# Redesigning a nanobody against a bacterial DUF4242 domain-containing protein

Target: MKKHFICTHTYMSDEIKDKFFEDTKNLTDKELFDGMKTEKAELLQHWMGTEDFFYCHWYAEDEDAIFSALEQMGMNDVMVTLPTETQRYVSYDTLTGQPMVNPADLTK

Starting nanobody, numbered sequentially: EVQLVESGGGLVQAGGSLRLFCAASGFIFSNAVMSWLRQAPGKRREWVALIYRRGRTNYADSVKDRFTISRDNAKNTVSLQMNSLKPEDTAIYFCARIEPGPAGGFGPPTIYWGQGTQVTVSS

A model of the two together, with the target as the first chain:
């Protein structure tokens, strides 16, 4: 069963970051997202600012599935990945009009 | 408070081996991503090895197949076995804990460092 993760990524070094950007300057967003997809993990969203870290939203069975997907594109040699599993996912295009449940209150 | 104390450094001849240790306290060690970094004289700190909470490891190309990072969750320690040492491995080695940002993974990652241990490899 897949879960939602926020993954924080930071580069292994400035030199590795610069080489990665040069090597991928012609890689399209579709190629990147499709290249990261497996039966157990898929990349849903990517957010990058101007600092030396960025975020990805993953939908995956577990963090091992995320690392396996990243390995397909050689990303584990470029960046450190810090997965944070989440239990409540809400998107503007999936609103229900219902009150949201605090995940911490799901213990009986 | 987070504390990381490195030990095991010293002087060794090229081709030799050393094992570094890091004693950790002040956090839930089994959930932590731990790493070793090094800084040679006149150079920037460079990443050496990393071990994730479930045991996945990654290494800088320059040390791959010579160094092995491991963790002992019962003793709250991280170690770095360094084999086939070369003079260019001479550096201060730092144990580090890396965690996601404080806002549920958002924000800059936080890195906590030890004070470091010196490794000197003579030819």
């Amino acid at each position: 069963m897949k879960k939602h993760f926020i993954c924080t990524h930071t580069y292994m070094s400035d030199e590795i970051k610069d080489k990665f950007f040069e090597d991928t300057k012609n890689l399209t967003d579709k190629e990147l997202f499709d290249g990261m997809k497996t039966e157990k993990a898929e990349l849903l969203q990517h957010w990058m600012g101007t600092e030396d870290f960025f975020y990805c939203h993953w939908y995956a069975e577990d963090e091992d599935a995320i690392f396996s997907a990243l390995e397909q594109m050689g990303m584990n040699d470029v960046m450190v990945t810090l997965p944070t599993e989440t239990q409540r996912y809400v998107s503007y295009d999936t609103l229900t009009g219902q009150p949201m449940v605090n995940p911490a209150d799901l213990t009986k | 408070e987070v504390q990381l104390v490195e030990s095991g450094g010293g002087l060794v001849q090229a081709g030799g081996s050393l094992r570094l240790f890091c004693a950790a306290s002040g956090f839930i060690f089994s959930n932590a991503v731990m790493s070793w970094l090094r800084q040679a004289p006149g150079k920037r700190r460079e990443w050496v090895a990393l071990i994730y909470r479930r045991g996945r490891t990654n290494y800088a190309d320059s040390v791959k197949d010579r160094f092995t990072i491991s963790r002992d969750n019962a003793k709250n320690t991280v170690s770095l076995q360094m084999n086939s040492l070369k003079p260019e491995d001479t550096a201060i080695y730092f144990c580090a804990r890396i965690e996601p940002g404080p806002a549920g993974g958002f924000g800059p990652p936080t890195i906590y460092w030890g004070q470091g241990t010196q490794v000197t490899v003579s030819s």

All structures and binding outcomes here are computed predictions, not measurements.

## Lysine in place of Arg54

Is this variant a better binder than the starting nanobody, our first reference?

Result: No, they are predicted to be on par.

In the binder's CDR2 loop, lysine keeps arginine's salt bridge to target Asp64 but stops packing against target Glu63. Either positive side chain seems to serve, and Arg54 stays.

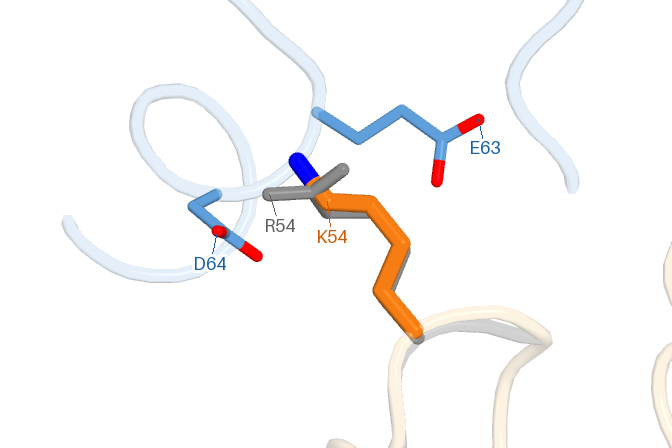
Lysine (orange) in place of binder Arg54 (gray), with target Glu63 and Asp64 (blue). Here and below, any dashes link polar atoms that lie close in one sampled model; some don't hold up in repeat predictions, and the text doesn't count them.

## Asparagine in place of Gly105, tyrosine in place of Phe106

What does this CDR3 pair do to the strength of the complex?

Result: It weakens the modelled complex.

In the reference, binder Gly105 hydrogen-bonds through its backbone to target Thr8, while Phe106 rests against target Ile6 and Tyr55. The variant cannot be placed reliably, and neither replacement can be blamed alone.

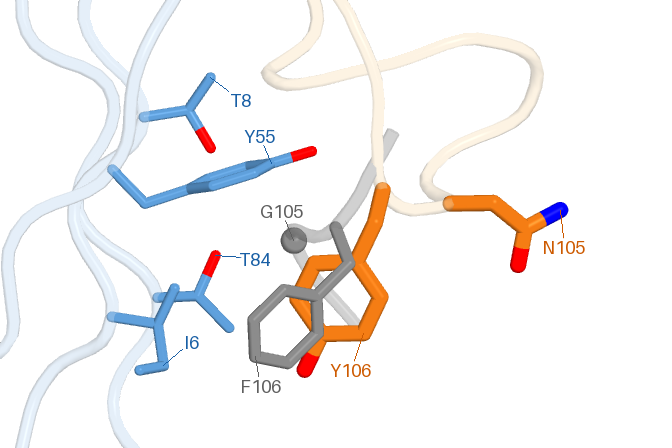
Binder Asn105 and Tyr106 overlaid on the reference pose, with target Ile6, Thr8 and Tyr55.

## Leucine in place of Asn58, asparagine of Gly104, tyrosine of Phe106, aspartate of Pro108

True or false: these replacements boost affinity.

Result: False; predicted affinity drops.

The reference's Asn58 hydrogen-bonds to the backbone of target Asn76, Gly104 grazes target Thr84, and Phe106 and Pro108 meet hydrophobic side chains. A charge beside target Phe53, the proline's partner, could be costly, but without a dependable pose this remains a guess.

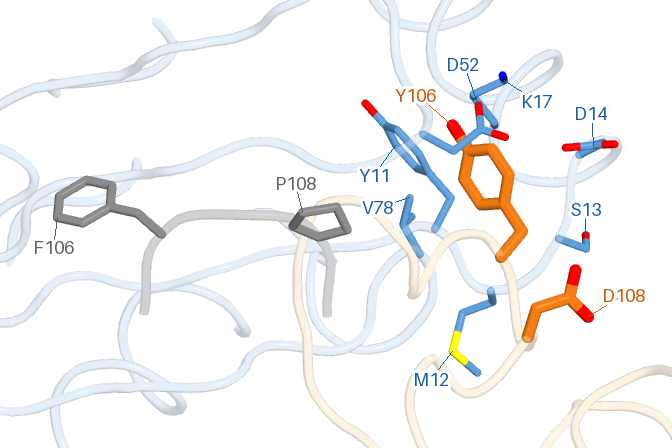
Binder Tyr106 and Asp108 overlaid on the reference pose, with target Tyr11, Met12 and Asp14.

## Tyrosine in place of Pro100

Does this CDR3 replacement leave the target more firmly bound?

Result: No, about as firmly, by prediction.

Tyrosine keeps proline's contact with target Leu82, leans on target Pro83 and hydrogen-bonds to its backbone. However, binder Phe106 loses target Ile6, perhaps cancelling the gain. Pro100 stays.

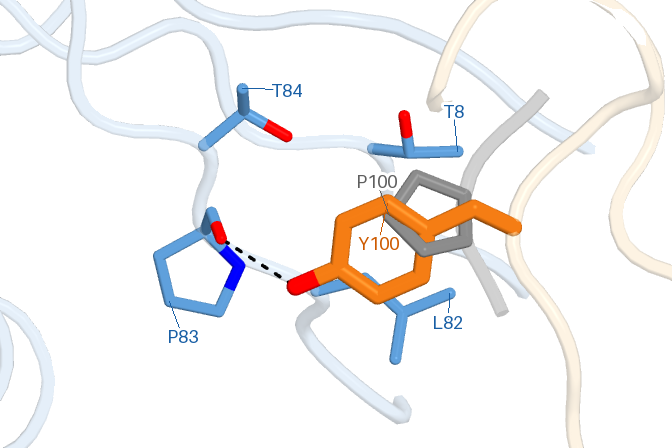
Tyrosine in place of binder Pro100, with target Leu82 and Pro83.

## Valine in place of Ile98

Is binding enhanced in this CDR3 variant?

Result: Yes, predicted binding is enhanced.

Valine still touches target Leu82 but gives up target Val80, which the binder's framework Trp47 now reaches. Binder Lys64 also gains a salt bridge to target Asp77. The shorter side chain may let the framework settle closer. This variant becomes the reference.

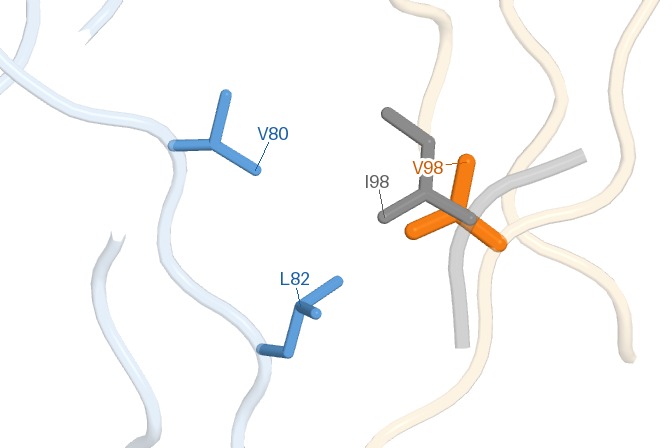
Valine in place of binder Ile98, with target Val80 and Leu82.

## Threonine in place of Val33, tyrosine of Arg56, glycine of Ala103, isoleucine of Pro109

Is binding lower or higher after these replacements?

Result: Higher, as computed.

Binder Tyr56 retains contact with target Phe67 and adds a hydrogen bond to target Asn76. Binder Ile109 trades target Phe53 for Thr10, keeping target Thr8 and Leu82. In CDR1, Thr33 still meets target Leu82, while binder position 103 has no lasting contact either way. The credit cannot be divided, and all four enter the reference.

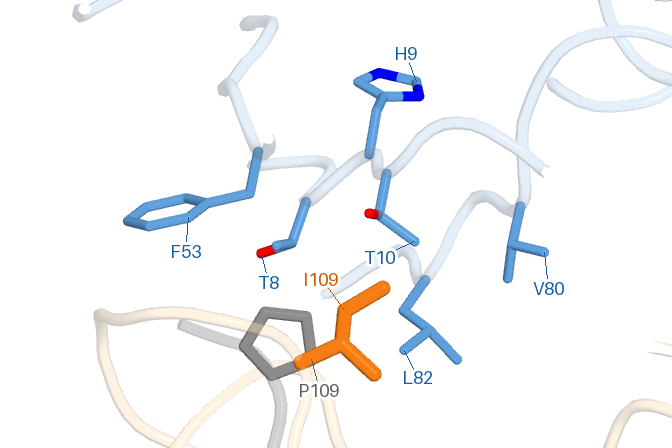
Isoleucine in place of binder Pro109, with target Thr8, Thr10, Phe53 and Leu82.

## Glycine in place of Arg54, alanine in place of Asn58

Is this CDR2 variant a better binder than the reference?

Result: Yes, it is predicted to be far better.

Binder Gly54 gives up salt bridges to target Asp62 and Asp64, and Ala58 leaves target Asn76 for Met12. Binder Trp47, Leu50 and Tyr56 gain packing against target Thr10, Met12 and Ser68, respectively, and binder Asp61 no longer sits near the like-charged target Asp77. Closer packing and less repulsion plausibly outweigh the lost polar bonds. This is the new reference.

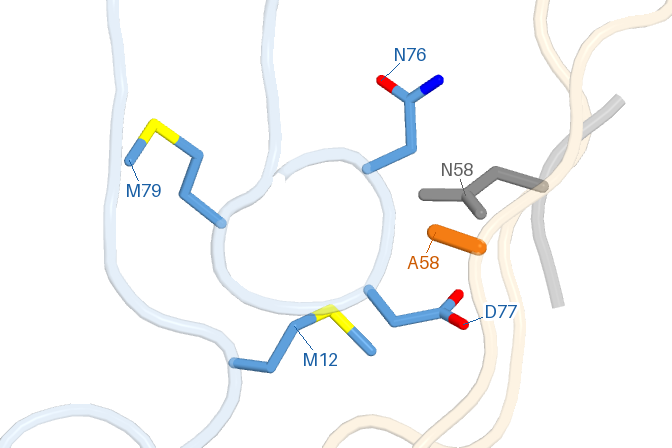
Alanine in place of binder Asn58, with target Met12, Asn76 and Asp77.

## Arginine in place of Tyr56

What does this reversion do to the strength of the complex?

Result: It is predicted to weaken it.

The binder's tyrosine lies against Asp64, Phe67 and Ser68 on a target helix. Arginine reaches all three, through a salt bridge, packing and a hydrogen bond, respectively. A broad ring apparently suits this surface better than a flexible, charged chain.

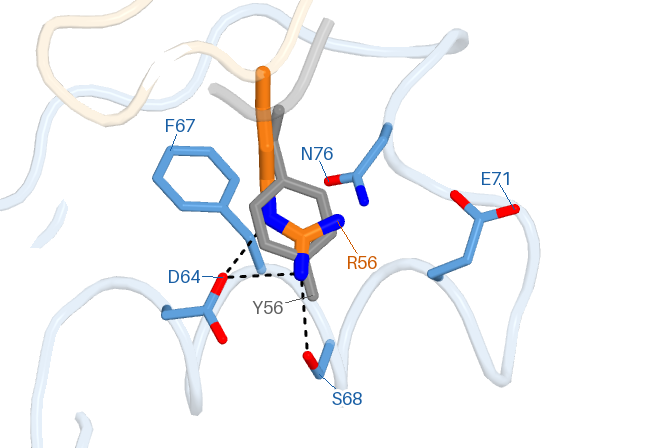
Arginine in place of binder Tyr56, with target Asp64, Phe67 and Ser68.

## Arginine in place of Tyr59

True or false: this CDR2 replacement raises affinity.

Result: False; computed affinity stays about level.

Both residues hydrogen-bond to target Asp77 through their backbone, which probably explains why the side chain matters little. The reference keeps Tyr59.

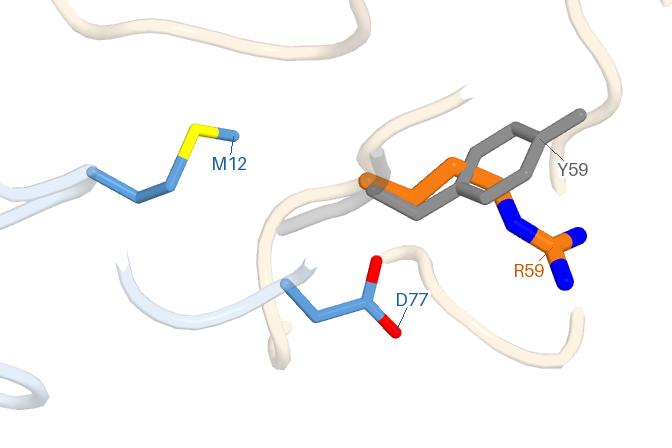
Arginine in place of binder Tyr59, with target Met12 and Asp77.

## Lysine in place of Arg53

Does this CDR2 variant hold the target more firmly?

Result: No, the modelled hold is about equally firm.

Lysine preserves the salt bridge to target Glu63, suggesting that charge matters more than shape here. The reference keeps Arg53.

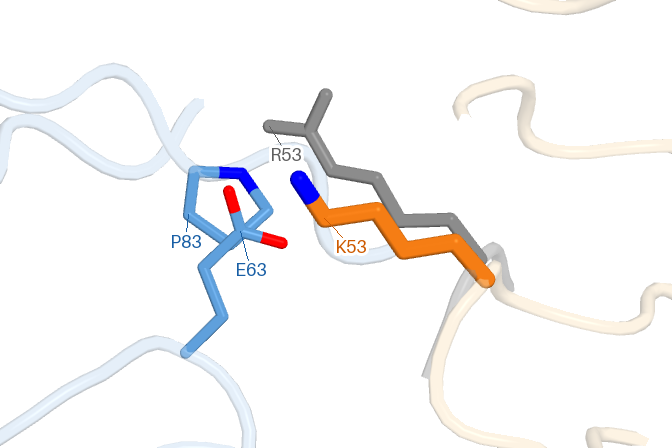
Lysine in place of binder Arg53, with target Glu63 and Pro83.

## Alanine in place of Gly104, phenylalanine in place of Gly105

Does this CDR3 pair enhance binding?

Result: No, predicted binding is diminished.

Neither new residue holds a steady contact, and the backbone bond to target Thr8 disappears. Binder Phe106 also loses target Ile6 and Tyr55, and binder Gly107 loses its bond to that tyrosine. The loop may need glycine's flexibility to fit.

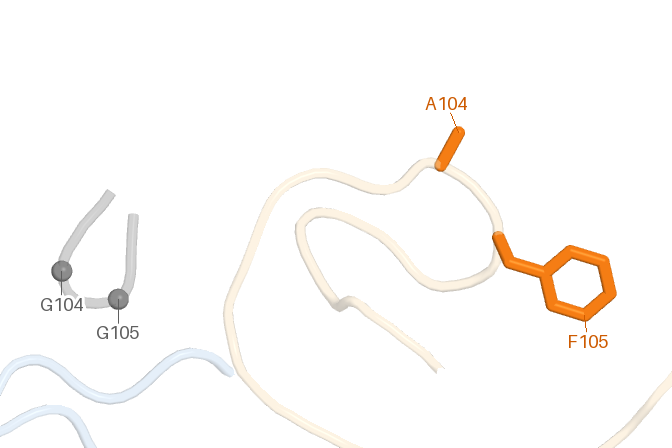
Binder Ala104 and Phe105, with the reference overlaid on the variant's pose.

## Arginine in place of both Gly54 and Tyr56, isoleucine of Val98, asparagine of Gly104

Is binding lower or higher with this combination?

Result: Far lower, by prediction.

Binder Arg54 regains its salt bridge to target Asp64, but position 56 keeps only target Phe67, and binder Tyr59 loses its bond to target Asp77. Contacts at binder positions 98 and 104 are unchanged. Undoing three adopted replacements probably contributes, though their shares are unknown.

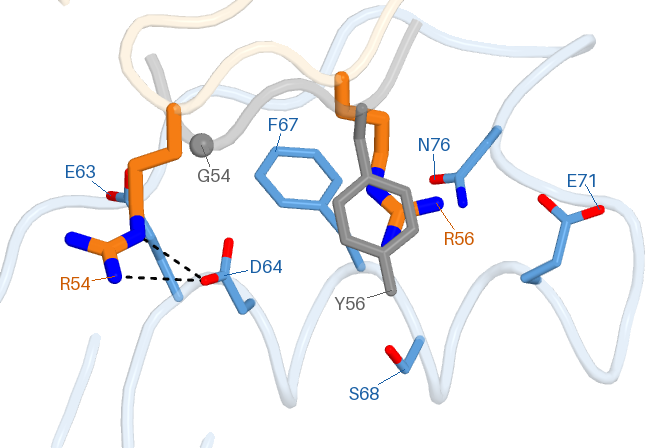
Arginines in place of binder Gly54 and Tyr56, with target Glu63, Asp64 and Phe67.

## Threonine in place of Leu50, isoleucine in place of Tyr52

Does this CDR2 pair make a better binder?

Result: No, it is predicted to make a far poorer one.

The reference's Leu50 covers target Met12 and Val80, while its Tyr52 touches target Phe67 and hydrogen-bonds to the backbone of target Thr81. No trustworthy pose emerges for the variant, perhaps because threonine offers less hydrophobic surface and isoleucine lacks both ring and hydroxyl.

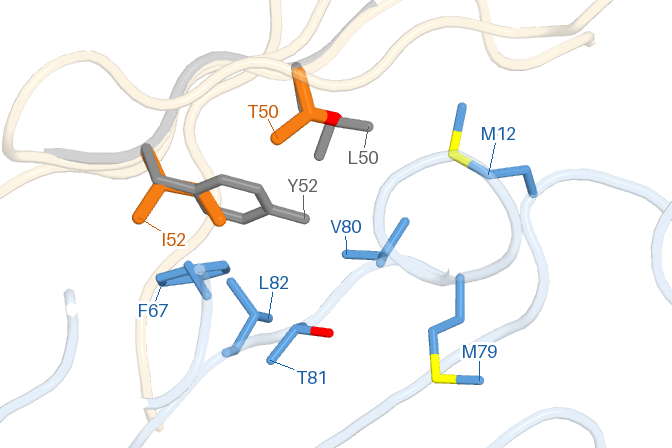
Binder Thr50 and Ile52 overlaid on the reference pose, with target Met12, Phe67, Val80 and Thr81.

## Tyrosine in place of Gly105

What does this replacement do to the strength of the complex?

Result: It greatly weakens the predicted complex.

This change alone leaves the binder's placement uncertain. Glycine brings the CDR3 backbone within bonding distance of target Thr8, an approach that a bulky ring may obstruct.

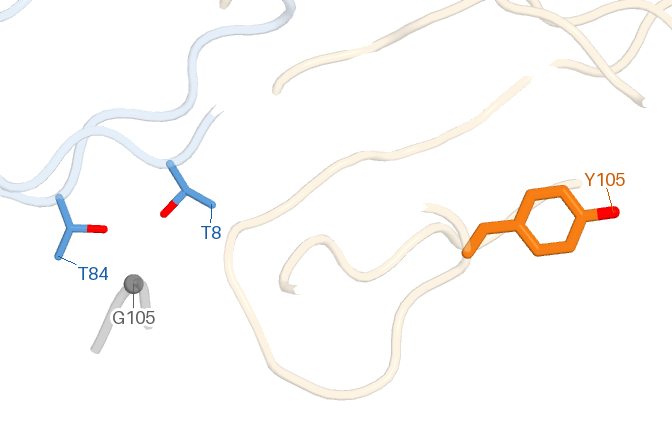
Binder Tyr105 overlaid on the reference pose, with target Thr8 and Thr84.

## Arginine in place of Tyr52

True or false: this replacement improves affinity.

Result: False; expected affinity falls sharply.

The variant has no convincing bound arrangement. Arginine can donate hydrogen bonds, but probably cannot reproduce tyrosine's combined fit against target Phe67 and the backbone of target Thr81.

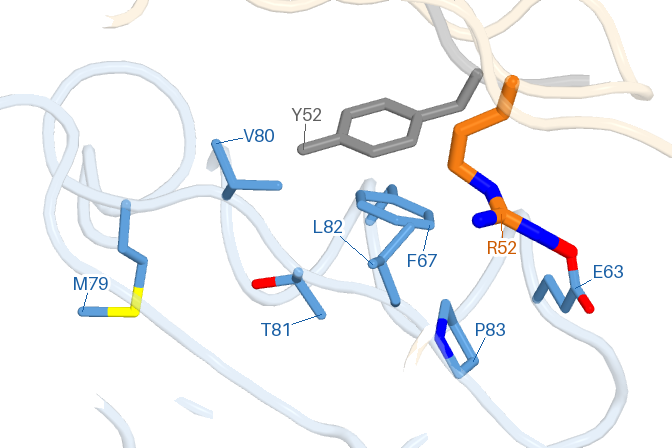
Arginine in place of binder Tyr52, with target Phe67 and Thr81.

## Threonine in place of Tyr52, glutamine of Glu99, tyrosine of Gly105, isoleucine of Gly107

Do these replacements leave the target more firmly bound?

Result: No, much less firmly, as modelled.

In the reference, binder Tyr52, Gly105 and Gly107 hydrogen-bond to target Thr81, Thr8 and Tyr55, respectively, while Glu99 only brushes target Leu82. The variant's pose is unresolved. Binder Tyr105 is damaging alone, so this says little about the other three.

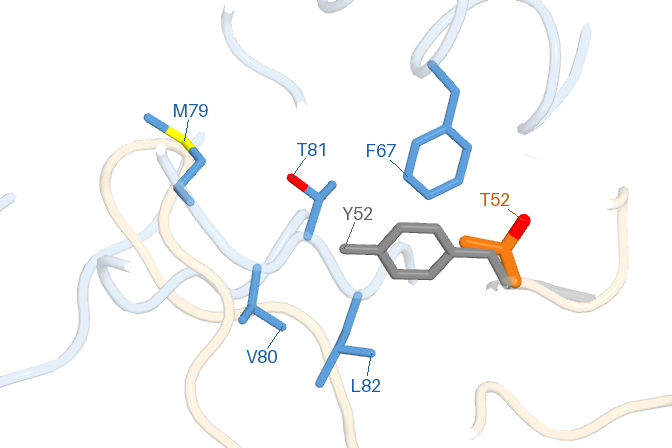
Binder Thr52 overlaid on the reference pose, with target Phe67 and Thr81.

## Tyrosine in place of Ala58

Is binding enhanced by this CDR2 replacement?

Result: No, predicted binding is greatly diminished.

Tyrosine keeps target Met12 and adds Asn76 and Asp77. Despite other new contacts, binder Trp47 loses target Thr10, binder Tyr56 loses target Ser68, and binder Tyr59 loses its bond to target Asp77. The ring may wedge the surfaces out of their close fit.

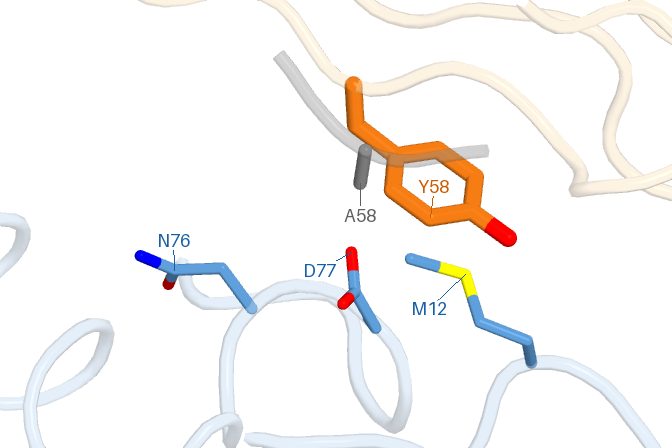
Tyrosine in place of binder Ala58, with target Met12, Asn76 and Asp77.

## What this target wants from a binder

The best design carries Thr33, Gly54, Tyr56, Ala58, Val98, Gly103 and Ile109, and is predicted to bind far better than the start, with a confidently modelled interface.

Final sequence: EVQLVESGGGLVQAGGSLRLFCAASGFIFSNATMSWLRQAPGKRREWVALIYRGGYTAYADSVKDRFTISRDNAKNTVSLQMNSLKPEDTAIYFCARVEPGPGGGFGPITIYWGQGTQVTVSS

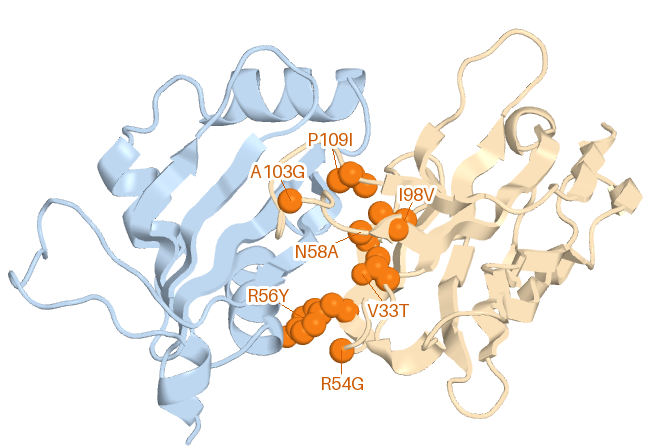
The final complex, with the target pale blue, the binder pale orange and changed side chains as orange spheres.

The predictions favor close hydrophobic packing: binder Trp47 and Leu50 over target Met12 and Val80, and binder Val98, Pro100 and Ile109 around target Leu82. In CDR2, they favor tyrosines at 52 and 56 against target Phe67, and small residues at 54 and 58, introduced as a pair. Arginine or lysine at binder position 53 suits target Glu63. In CDR3, they favor keeping Gly105, Phe106 and Gly107, whose backbone bonds and aromatic packing engage the target's strands.

They argue against bulk at binder positions 58 and 105, arginine at 52 or 56, and adding salt bridges at the expense of a close fit.